What does a binder meet when it settles on this target? It meets a surface crowded with charge. One stretch is a loop of small, polar and greasy residues with an acid at its end. Beside it lie two more acidic loops, and along the edge runs a helix that carries both an acid and arginines. The target is a tail terminator from Pseudomonadota, perhaps only one domain of the protein. Proteins of this family cap the end of a phage tail. Every structure and every binding outcome described here is computed, not measured in a laboratory.

The target's sequence: MPSPRDTYLTAVVECLQQIRTSNGFLTDIGANVTREPAPKVADDAEFVTVVWGRQDRPADPGLARTSRLTTLQIMAKVPAALDDAQERIDQVLSDIERALDGQLTRFPTGYQFPQYQSAEPLNGAAADGWAGVVVTATGHIPKR

The binder is a minibinder of 94 residues, and it starts as: HNSREDLRVYRRLERLLAERAEDPRYRSVLRAVRRLIRAEEEGEEMSKKLLRYIRRRLKELRDYVEHHDGSEELRDLLQQVIDIVERLEERAAQ

Predicted structure:
């Protein structure tokens, strides 16, 4: 039986998989979404990873009985050696933000659609050959 | 494998993309096509990795055009350039 964290990550991946130019997005990055934190990828790939970064007990006692505030990290990478790498990673970031704004998939009962919190450059990625960003989003999900 | 013919196809695609260059989807591919033109004119061999990247950008735009632009000419030119890039990719040393 999948954990609430596993269920939530699966739903988020399915949401991000809707990022396709056929759906009016800027990129097809939705074809390359994984839950693996360190996927085995070609050095010329573009991809997104989705992981959870922390879970907190909610401050509201009523919510704390039934839920956990779960923080997601949505990390995108494109090859840094491209002439337009900065523009490309910005397009990918814009598509992720649009996907999170649009609620493109229905989430299971009790799972809050992720709420965008922040985006920042992915530290150290350039040393490894990537231009990258991390998007942080949160949602309350069932404790069990 | 006909450099003159490839260059004619690239230049025609370039013109259609330039008409749409305010849209970042088209502008990104326009830059890629101009890179192909420059390489062909200068006799530069492009790496397999760069050619794969360009092919992916071309396919992205072709899919967008099929669903949102509707221009058969643009779609056909994109496909022709994809085919050219695939041949270049196969011949590239690395």
């Amino acid at each position: 039986m999948p954990s609430p964290r596993d269920t939530y990550l699966t739903a988020v991946v399915e949401c991000l998989q809707q990022i396709r130019t056929s759906n009016g997005f800027l990129t097809d990055i939705g074809a390359n979404v994984t839950r693996e934190p360190a996927p085995k990828v070609a050095d010329d790939a573009e991809f997104v990873t989705v992981v959870w970064g922390r879970q907190d007990r909610p401050a509201d006692p009523g919510l704390a009985r039934t839920s956990r505030l779960t923080t997601l990290q949505i990390m995108a990478k494109v090859p840094a050696a491209l002439d337009d790498a900065q523009e490309r990673i910005d397009q990918v970031l814009s598509d992720i933000e649009r996907a999170l704004d649009g609620q493109l998939t229905r989430f299971p009962t009790g799972y809050q659609f992720p709420q965008y919190q922040s985006a920042e450059p992915l530290n150290g990625a350039a040393a490894d050959g990537w231009a990258g960003v991390v998007v942080t989003a949160t949602g309350h999900i069932p404790k069990r | 494998h006909n450099s003159r013919e490839d260059l004619r196809v690239y230049r025609r695609l370039e013109r259609l993309l330039a008409e749409r260059a305010e849209d970042p989807r088209y502008r990104s591919v326009l830059r890629a096509v101009r890179r192909l033109i420059r390489a062909e004119e200068e006799g530069e061999e492009m790496s397999k990795k760069l050619l794969r990247y360009i092919r992916r950008r071309l396919k992205e735009l072709r899919d967008y055009v099929e669903h949102h632009d509707g221009s058969e000419e643009l779609r056909d030119l994109l496909q022709q350039v994809i085919d050219i890039v695939e041949r270049l990719e196969e011949r590239a040393a690395q």

Which residues face each other? On the target, the first loop runs from Thr21 to Asp28. The acidic loops hold Asp43, Asp44 and Glu46, then Leu82, Asp83 and Asp84. The helix offers Glu87, Arg88, Gln91 and Arg98. The binder answers with its second and third helices. On the second, Arg25 reaches the first loop, Arg27 and Arg31 pair with the target's Glu87, and Arg35 pairs with its Asp83. On the third, Lys49, Arg52, Arg56 and Arg57 face the acidic loops, while Glu60, Asp63, Tyr64, His67 and His68 lie along the first loop. This starting design is the first reference.

What does R57S do, midway along the binder's third helix? The mutant is far inferior by the score, so the reference stays. Arg57 forms a salt bridge with the target's Glu46 and lies against its Arg88, although those two positive charges sit close together. The model cannot place Ser57 with any confidence. A likely reason is that serine has no charge to offer the acid.

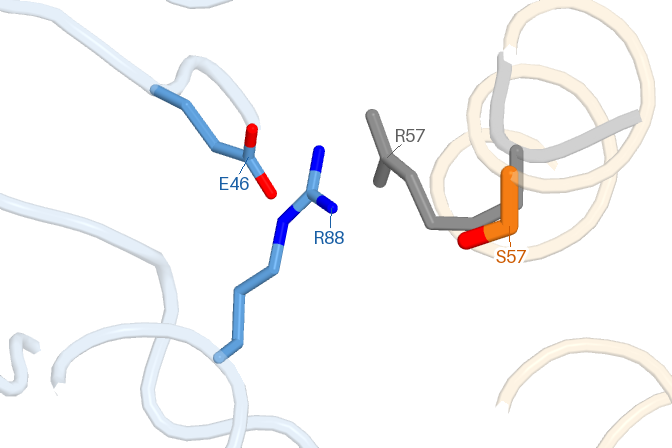
Close-up of R57S, with the old side chain gray, the new one orange, and the target's Glu46 and Arg88 blue. Throughout, dashed lines are the polar contacts of just the one model drawn; the text follows the consensus of the predictions, so the two can differ.

And R35P, on the second helix? This replacement is predicted to destabilize the complex, and it is not kept. Arg35 holds a salt bridge with the target's Asp83, whereas Pro35 keeps no lasting contact with the target. Proline also fits poorly inside a helix, so the lost charge and a disturbed helix cannot be told apart here.

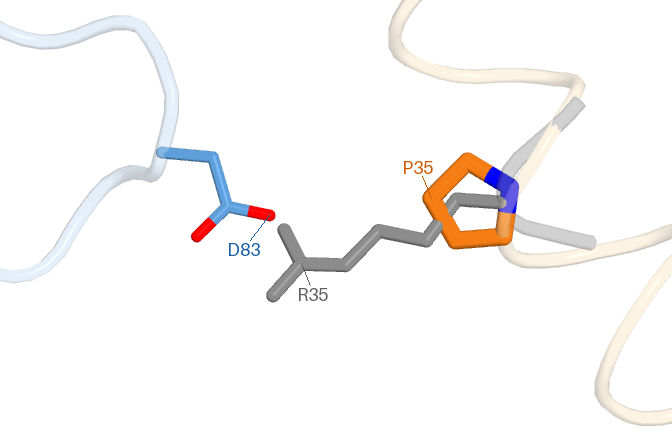
Close-up of R35P beside the target's Asp83.

Back at position 57, what does the longer, polar side chain of R57Q bring? It is predicted to destabilize the complex strongly, and the reference is unchanged. The arginine's salt bridge with the target's Glu46 has no dependable successor, because the position of Gln57 is itself uncertain. Glutamine is polar but neutral, which suggests that polarity alone does not replace the charge.

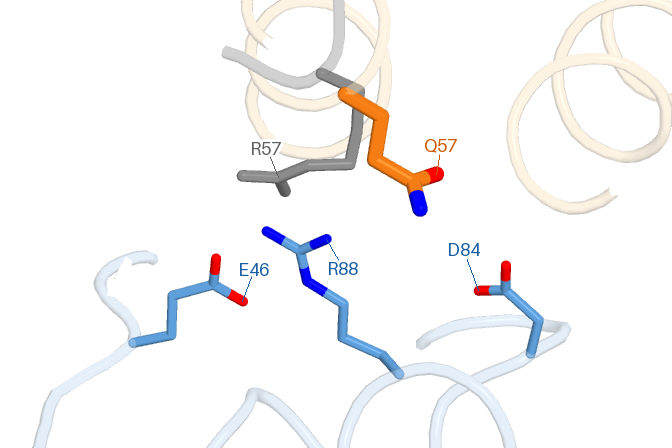
Close-up of R57Q with the target's Glu46, Asp84 and Arg88.

One turn further along the third helix, what follows from E60K, which reverses a charge? By the score, the mutant is far inferior, and it goes no further. Glu60 is a busy residue. Its side chain forms a salt bridge with the target's Arg88 and hydrogen-bonds to the backbone of Asp28, while its own backbone hydrogen-bonds to Thr21. Lys60 has no reliable placement. The probable trouble is a positive charge facing the target's Arg88.

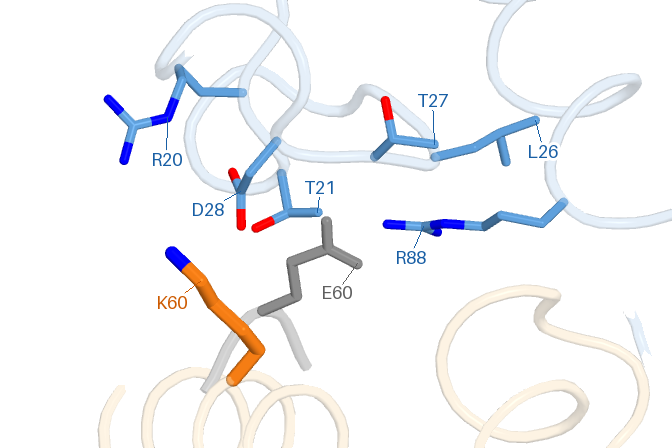
Close-up of E60K with the target's Arg20, Thr21, Leu26, Thr27, Asp28 and Arg88.

Can an aromatic ring serve at position 57, as in R57F? The mutant is inferior by the score, though not by the wide margin of the serine and glutamine versions, and the reference holds. Phe57 lies against the target's Leu82 and Arg88, but the salt bridge with Glu46 is gone. Nearby, the binder's Arg35 gives up its salt bridge with Asp83 and rests on Leu82 instead. New contacts appear too, from the backbone of Pro24 to Gln91 and from Arg31 to Asp84. Perhaps the ring's packing makes up for only part of the lost charge.

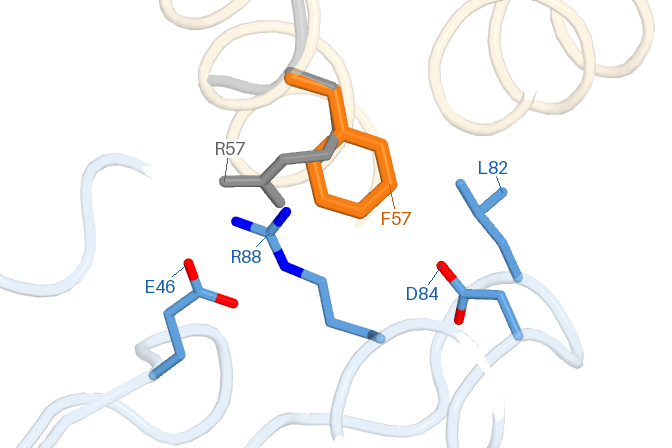
Close-up of R57F with the target's Glu46, Leu82, Asp84 and Arg88.

What does D63E change, near the end of the third helix? Almost nothing: the mutant is level with the reference, which stays in place. Asp63 sits near the target's Asp28, negative beside negative. Glu63 makes only light contact with Thr21. Both side chains carry the same charge, which may be why the score hardly moves.

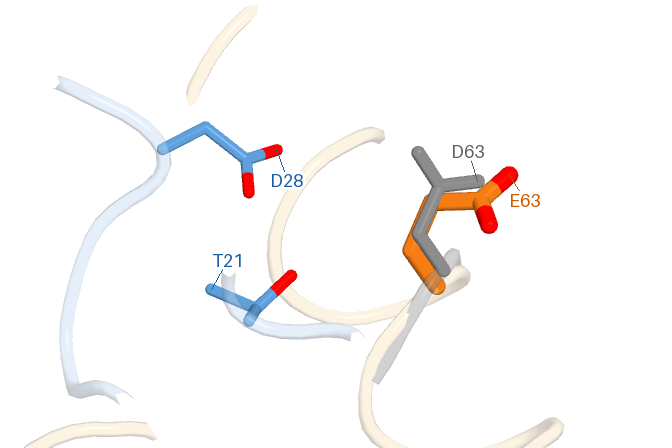
Close-up of D63E with the target's Thr21 and Asp28.

And what if the same position loses its charge, as in D63S? This mutant is superior by the score, a plain gain, and it becomes the new reference. Ser63 hydrogen-bonds to the target's Thr21, where Asp63 had only an acidic neighbor in Asp28. Tyr64 now also packs against Gly24, while Lys49 and His68 lose some packing, on Asp43 and Ser22. The likely benefit is a small polar group in place of a negative charge close to an acid.

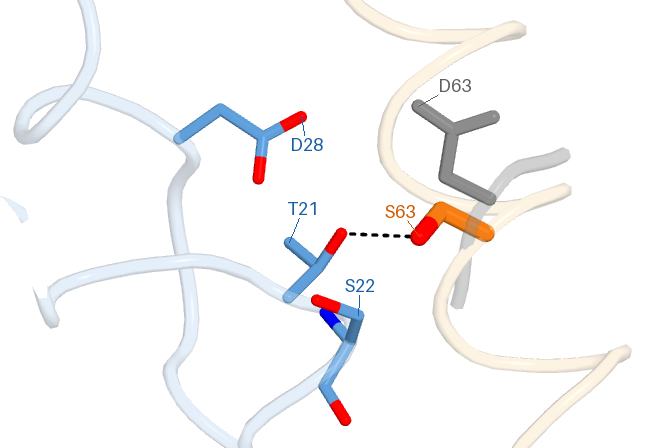
Close-up of D63S with the target's Thr21, Ser22 and Asp28.

With Ser63 in place, what does Y64G do next door? It is predicted to destabilize the complex by a large margin, and the reference stands. Tyr64 packs on the target's Gly24, but Gly64 only grazes Thr21. The binder's Arg25 also loses its hydrogen bond to the backbone of Gly24. Glycine has no side chain to fill the space left by the ring, which probably accounts for much of the loss.

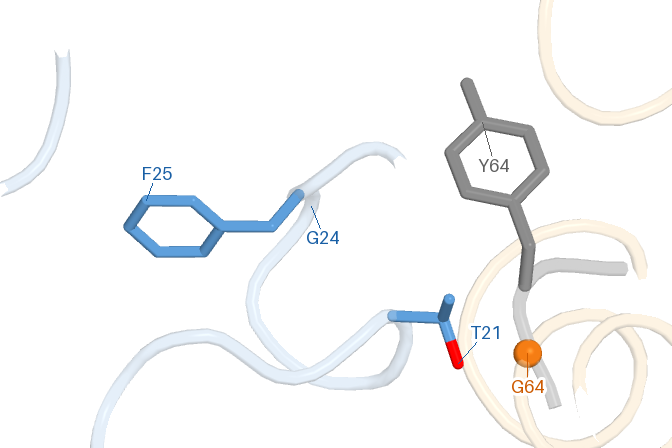
Close-up of Y64G with the target's Thr21, Gly24 and Phe25.

On the second helix, what comes of R25Q, which removes a positive charge? The mutant is far inferior by the score and is set aside. Arg25 hydrogen-bonds to the backbone of the target's Gly24 and packs on Leu26, with the like charge of Arg98 close by. Gln25 still packs on Leu26 and bonds to that residue's backbone instead. Elsewhere, Glu60 loses its backbone bond to Thr21 and Arg57 its salt bridge with Glu46, while Tyr53 gains contacts with Glu46. The new contacts at position 25 look reasonable, so they do not explain so large a drop.

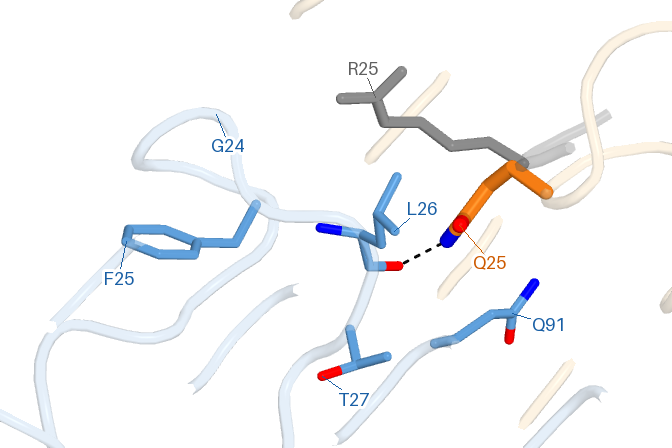
Close-up of R25Q with the target's Gly24, Phe25, Leu26, Thr27 and Gln91.

How does H68L fare at the far end of the interface? It is predicted to destabilize the complex strongly, so the histidine remains in the reference. His68 hydrogen-bonds to the backbone of the target's Ser22 and Gly24 and packs on Gly24. Leu68 touches the loop from Thr21 to Gly24 only lightly, and a new contact between Lys49 and Asp44 does not make up for it. Leucine's side chain cannot hydrogen-bond, a fair explanation for the loss.

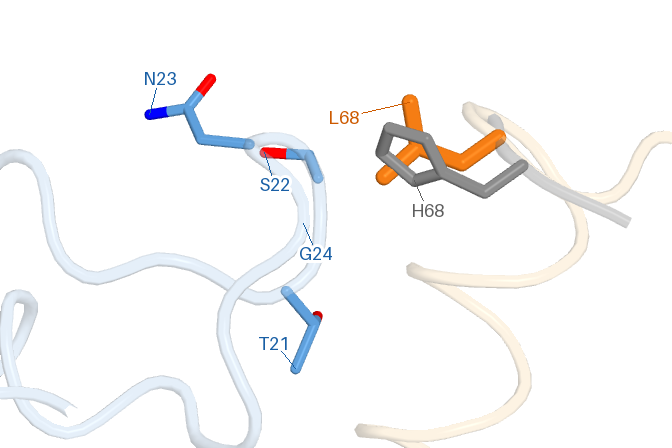
Close-up of H68L with the target's Thr21, Ser22, Asn23 and Gly24.

What does R57N do now that the reference carries Ser63? Its score is far inferior, and nothing is carried forward. The arginine's salt bridge with the target's Glu46 disappears, and Asn57 has no trustworthy position. As with serine and glutamine, the missing positive charge is the simplest explanation.

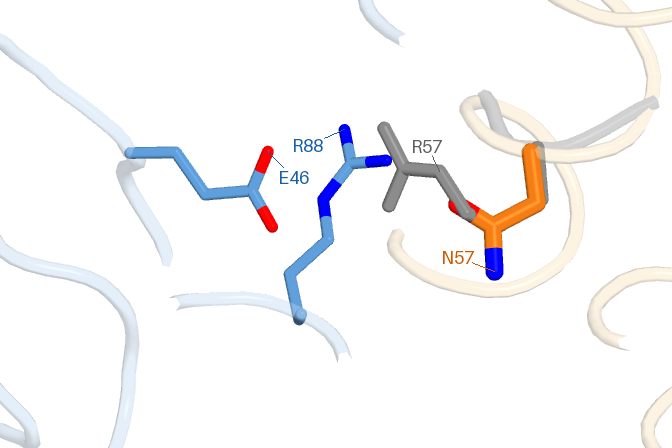
Close-up of R57N with the target's Glu46 and Arg88.

Does a large aromatic side chain suit position 60, as in E60W? The complex is predicted to be strongly destabilized, and the reference keeps its glutamate. Glu60's salt bridge with the target's Arg88 and its bond to the backbone of Asp28 have no clear replacement, since the model leaves Trp60 unsettled. Tryptophan brings bulk but no negative charge, and that charge seems to be what Arg88 calls for.

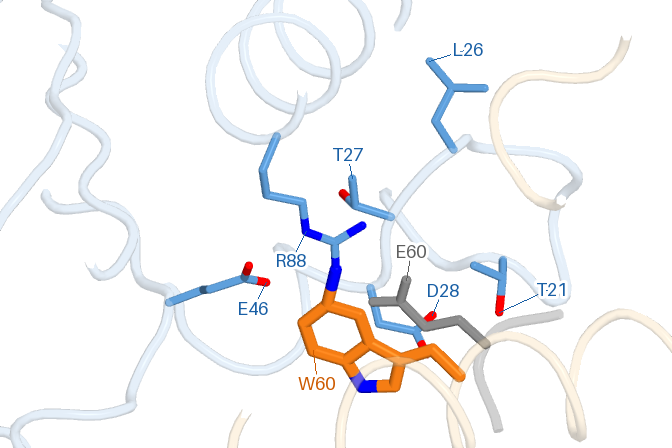
Close-up of E60W with the target's Thr21, Leu26, Thr27, Asp28, Glu46 and Arg88.

What of R56K, which swaps one positive side chain for another? The mutant is inferior by the score, and the arginine is retained. Arg56 hydrogen-bonds to the backbone of the target's Asp44. Lys56 makes that same bond and adds a salt bridge with Asp44. On contacts alone it looks at least as good, so the drop goes unexplained.

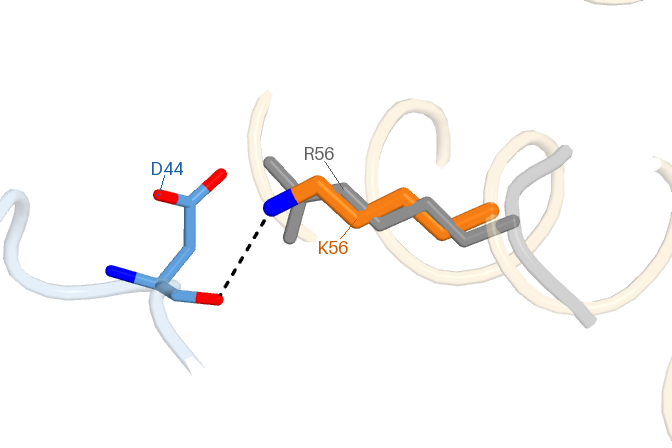
Close-up of R56K with the target's Asp44.

And S28T, a small step on the second helix? The score barely shifts, and the reference is left as it was. Ser28 only brushes the target's Gln91, while Thr28 hydrogen-bonds to it. Both residues carry a hydroxyl group, so the similar result is no surprise.

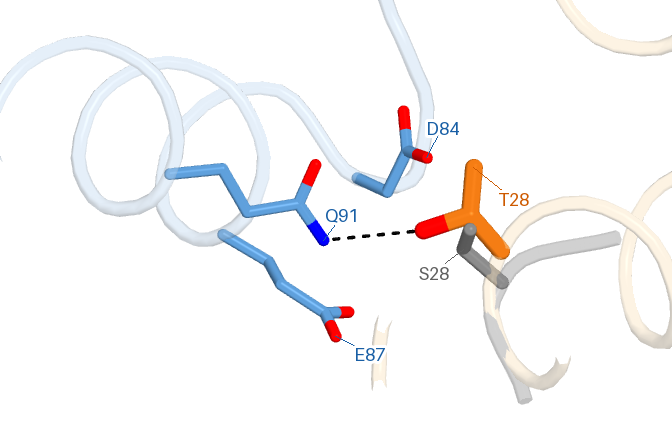
Close-up of S28T with the target's Asp84, Glu87 and Gln91.

Can a greasy side chain without a ring stand in for the tyrosine, as in Y64L? By the score this mutant is far inferior, and the tyrosine stays. Tyr64 packs on the target's Gly24, whereas the placement of Leu64 is too doubtful to read. Since glycine scores poorly here as well, the aromatic ring itself may be what matters.

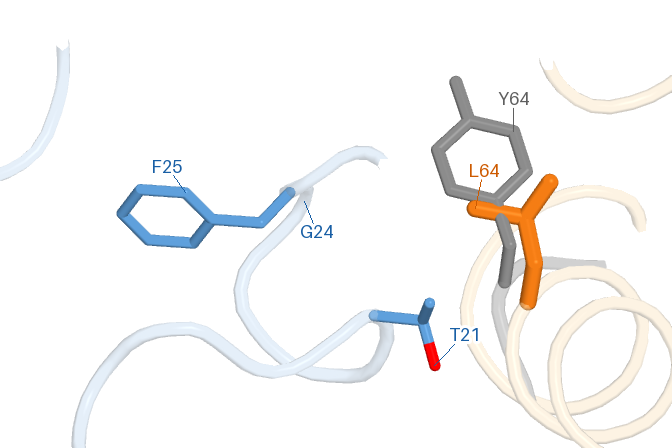
Close-up of Y64L with the target's Thr21, Gly24 and Phe25.

What does R57K do, keeping the charge but changing the group that carries it? It is predicted to stabilize the complex by a large margin, and it becomes the reference. Arg57 pairs with the target's Glu46 but sits close to the like charge of Arg88. Lys57 pairs with Asp84 instead, and the crowding with Arg88 is no longer seen. Around it, Tyr53 packs on Arg88, Arg56 on Glu46 and Lys49 on Asp44, though Arg35 loses its salt bridge with Asp83. Lysine probably succeeds by keeping a positive charge for the acids while easing the repulsion from Arg88.

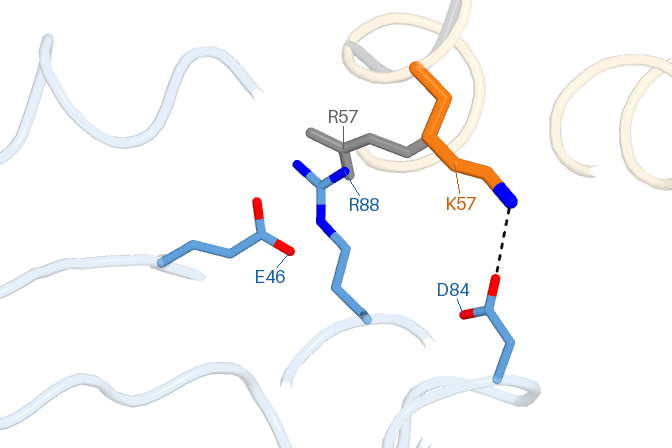
Close-up of R57K with the target's Glu46, Asp84 and Arg88.

Which design ends up best? It is this last one, which carries D63S and R57K and is far superior to the start by the score: HNSREDLRVYRRLERLLAERAEDPRYRSVLRAVRRLIRAEEEGEEMSKKLLRYIRRKLKELRSYVEHHDGSEELRDLLQQVIDIVERLEERAAQ

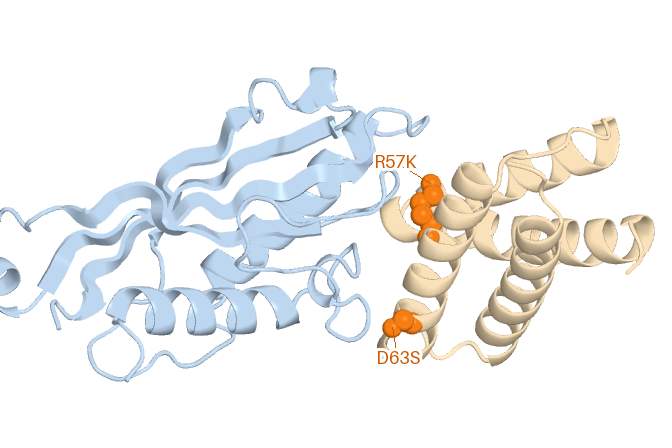
The whole final complex, with the target pale blue, the binder pale orange, and the side chains that differ from the start, Ser63 and Lys57, as orange spheres.

So what does this target want from a binder? The predictions favor positive side chains opposite its acidic loops, chosen with care. At position 57 lysine does best and arginine comes next, while serine, asparagine, glutamine and phenylalanine all fall short. At position 56 arginine is preferred to lysine, for reasons the contacts do not show. Position 25 favors arginine over glutamine, the only alternative tried.

Opposite the target's Arg88, position 60 calls for a negative charge, and neither lysine nor tryptophan replaces glutamate. Along the loop from Thr21 to Gly24, the predictions favor tyrosine at 64, histidine at 68 and a small, neutral, polar serine at 63, where an acid would sit close to Asp28. Position 28 accepts serine or threonine equally.

What is best avoided? Neutral side chains at 57, a lost ring at 64, leucine at 68, and proline at 35. The salt bridge from Arg35 to Asp83 is absent after R57K, so that contact itself may not be essential. Arg31, Lys49, Arg52, Tyr53 and His67 also touch the target in the final model, but no replacement tests them, so their importance remains open.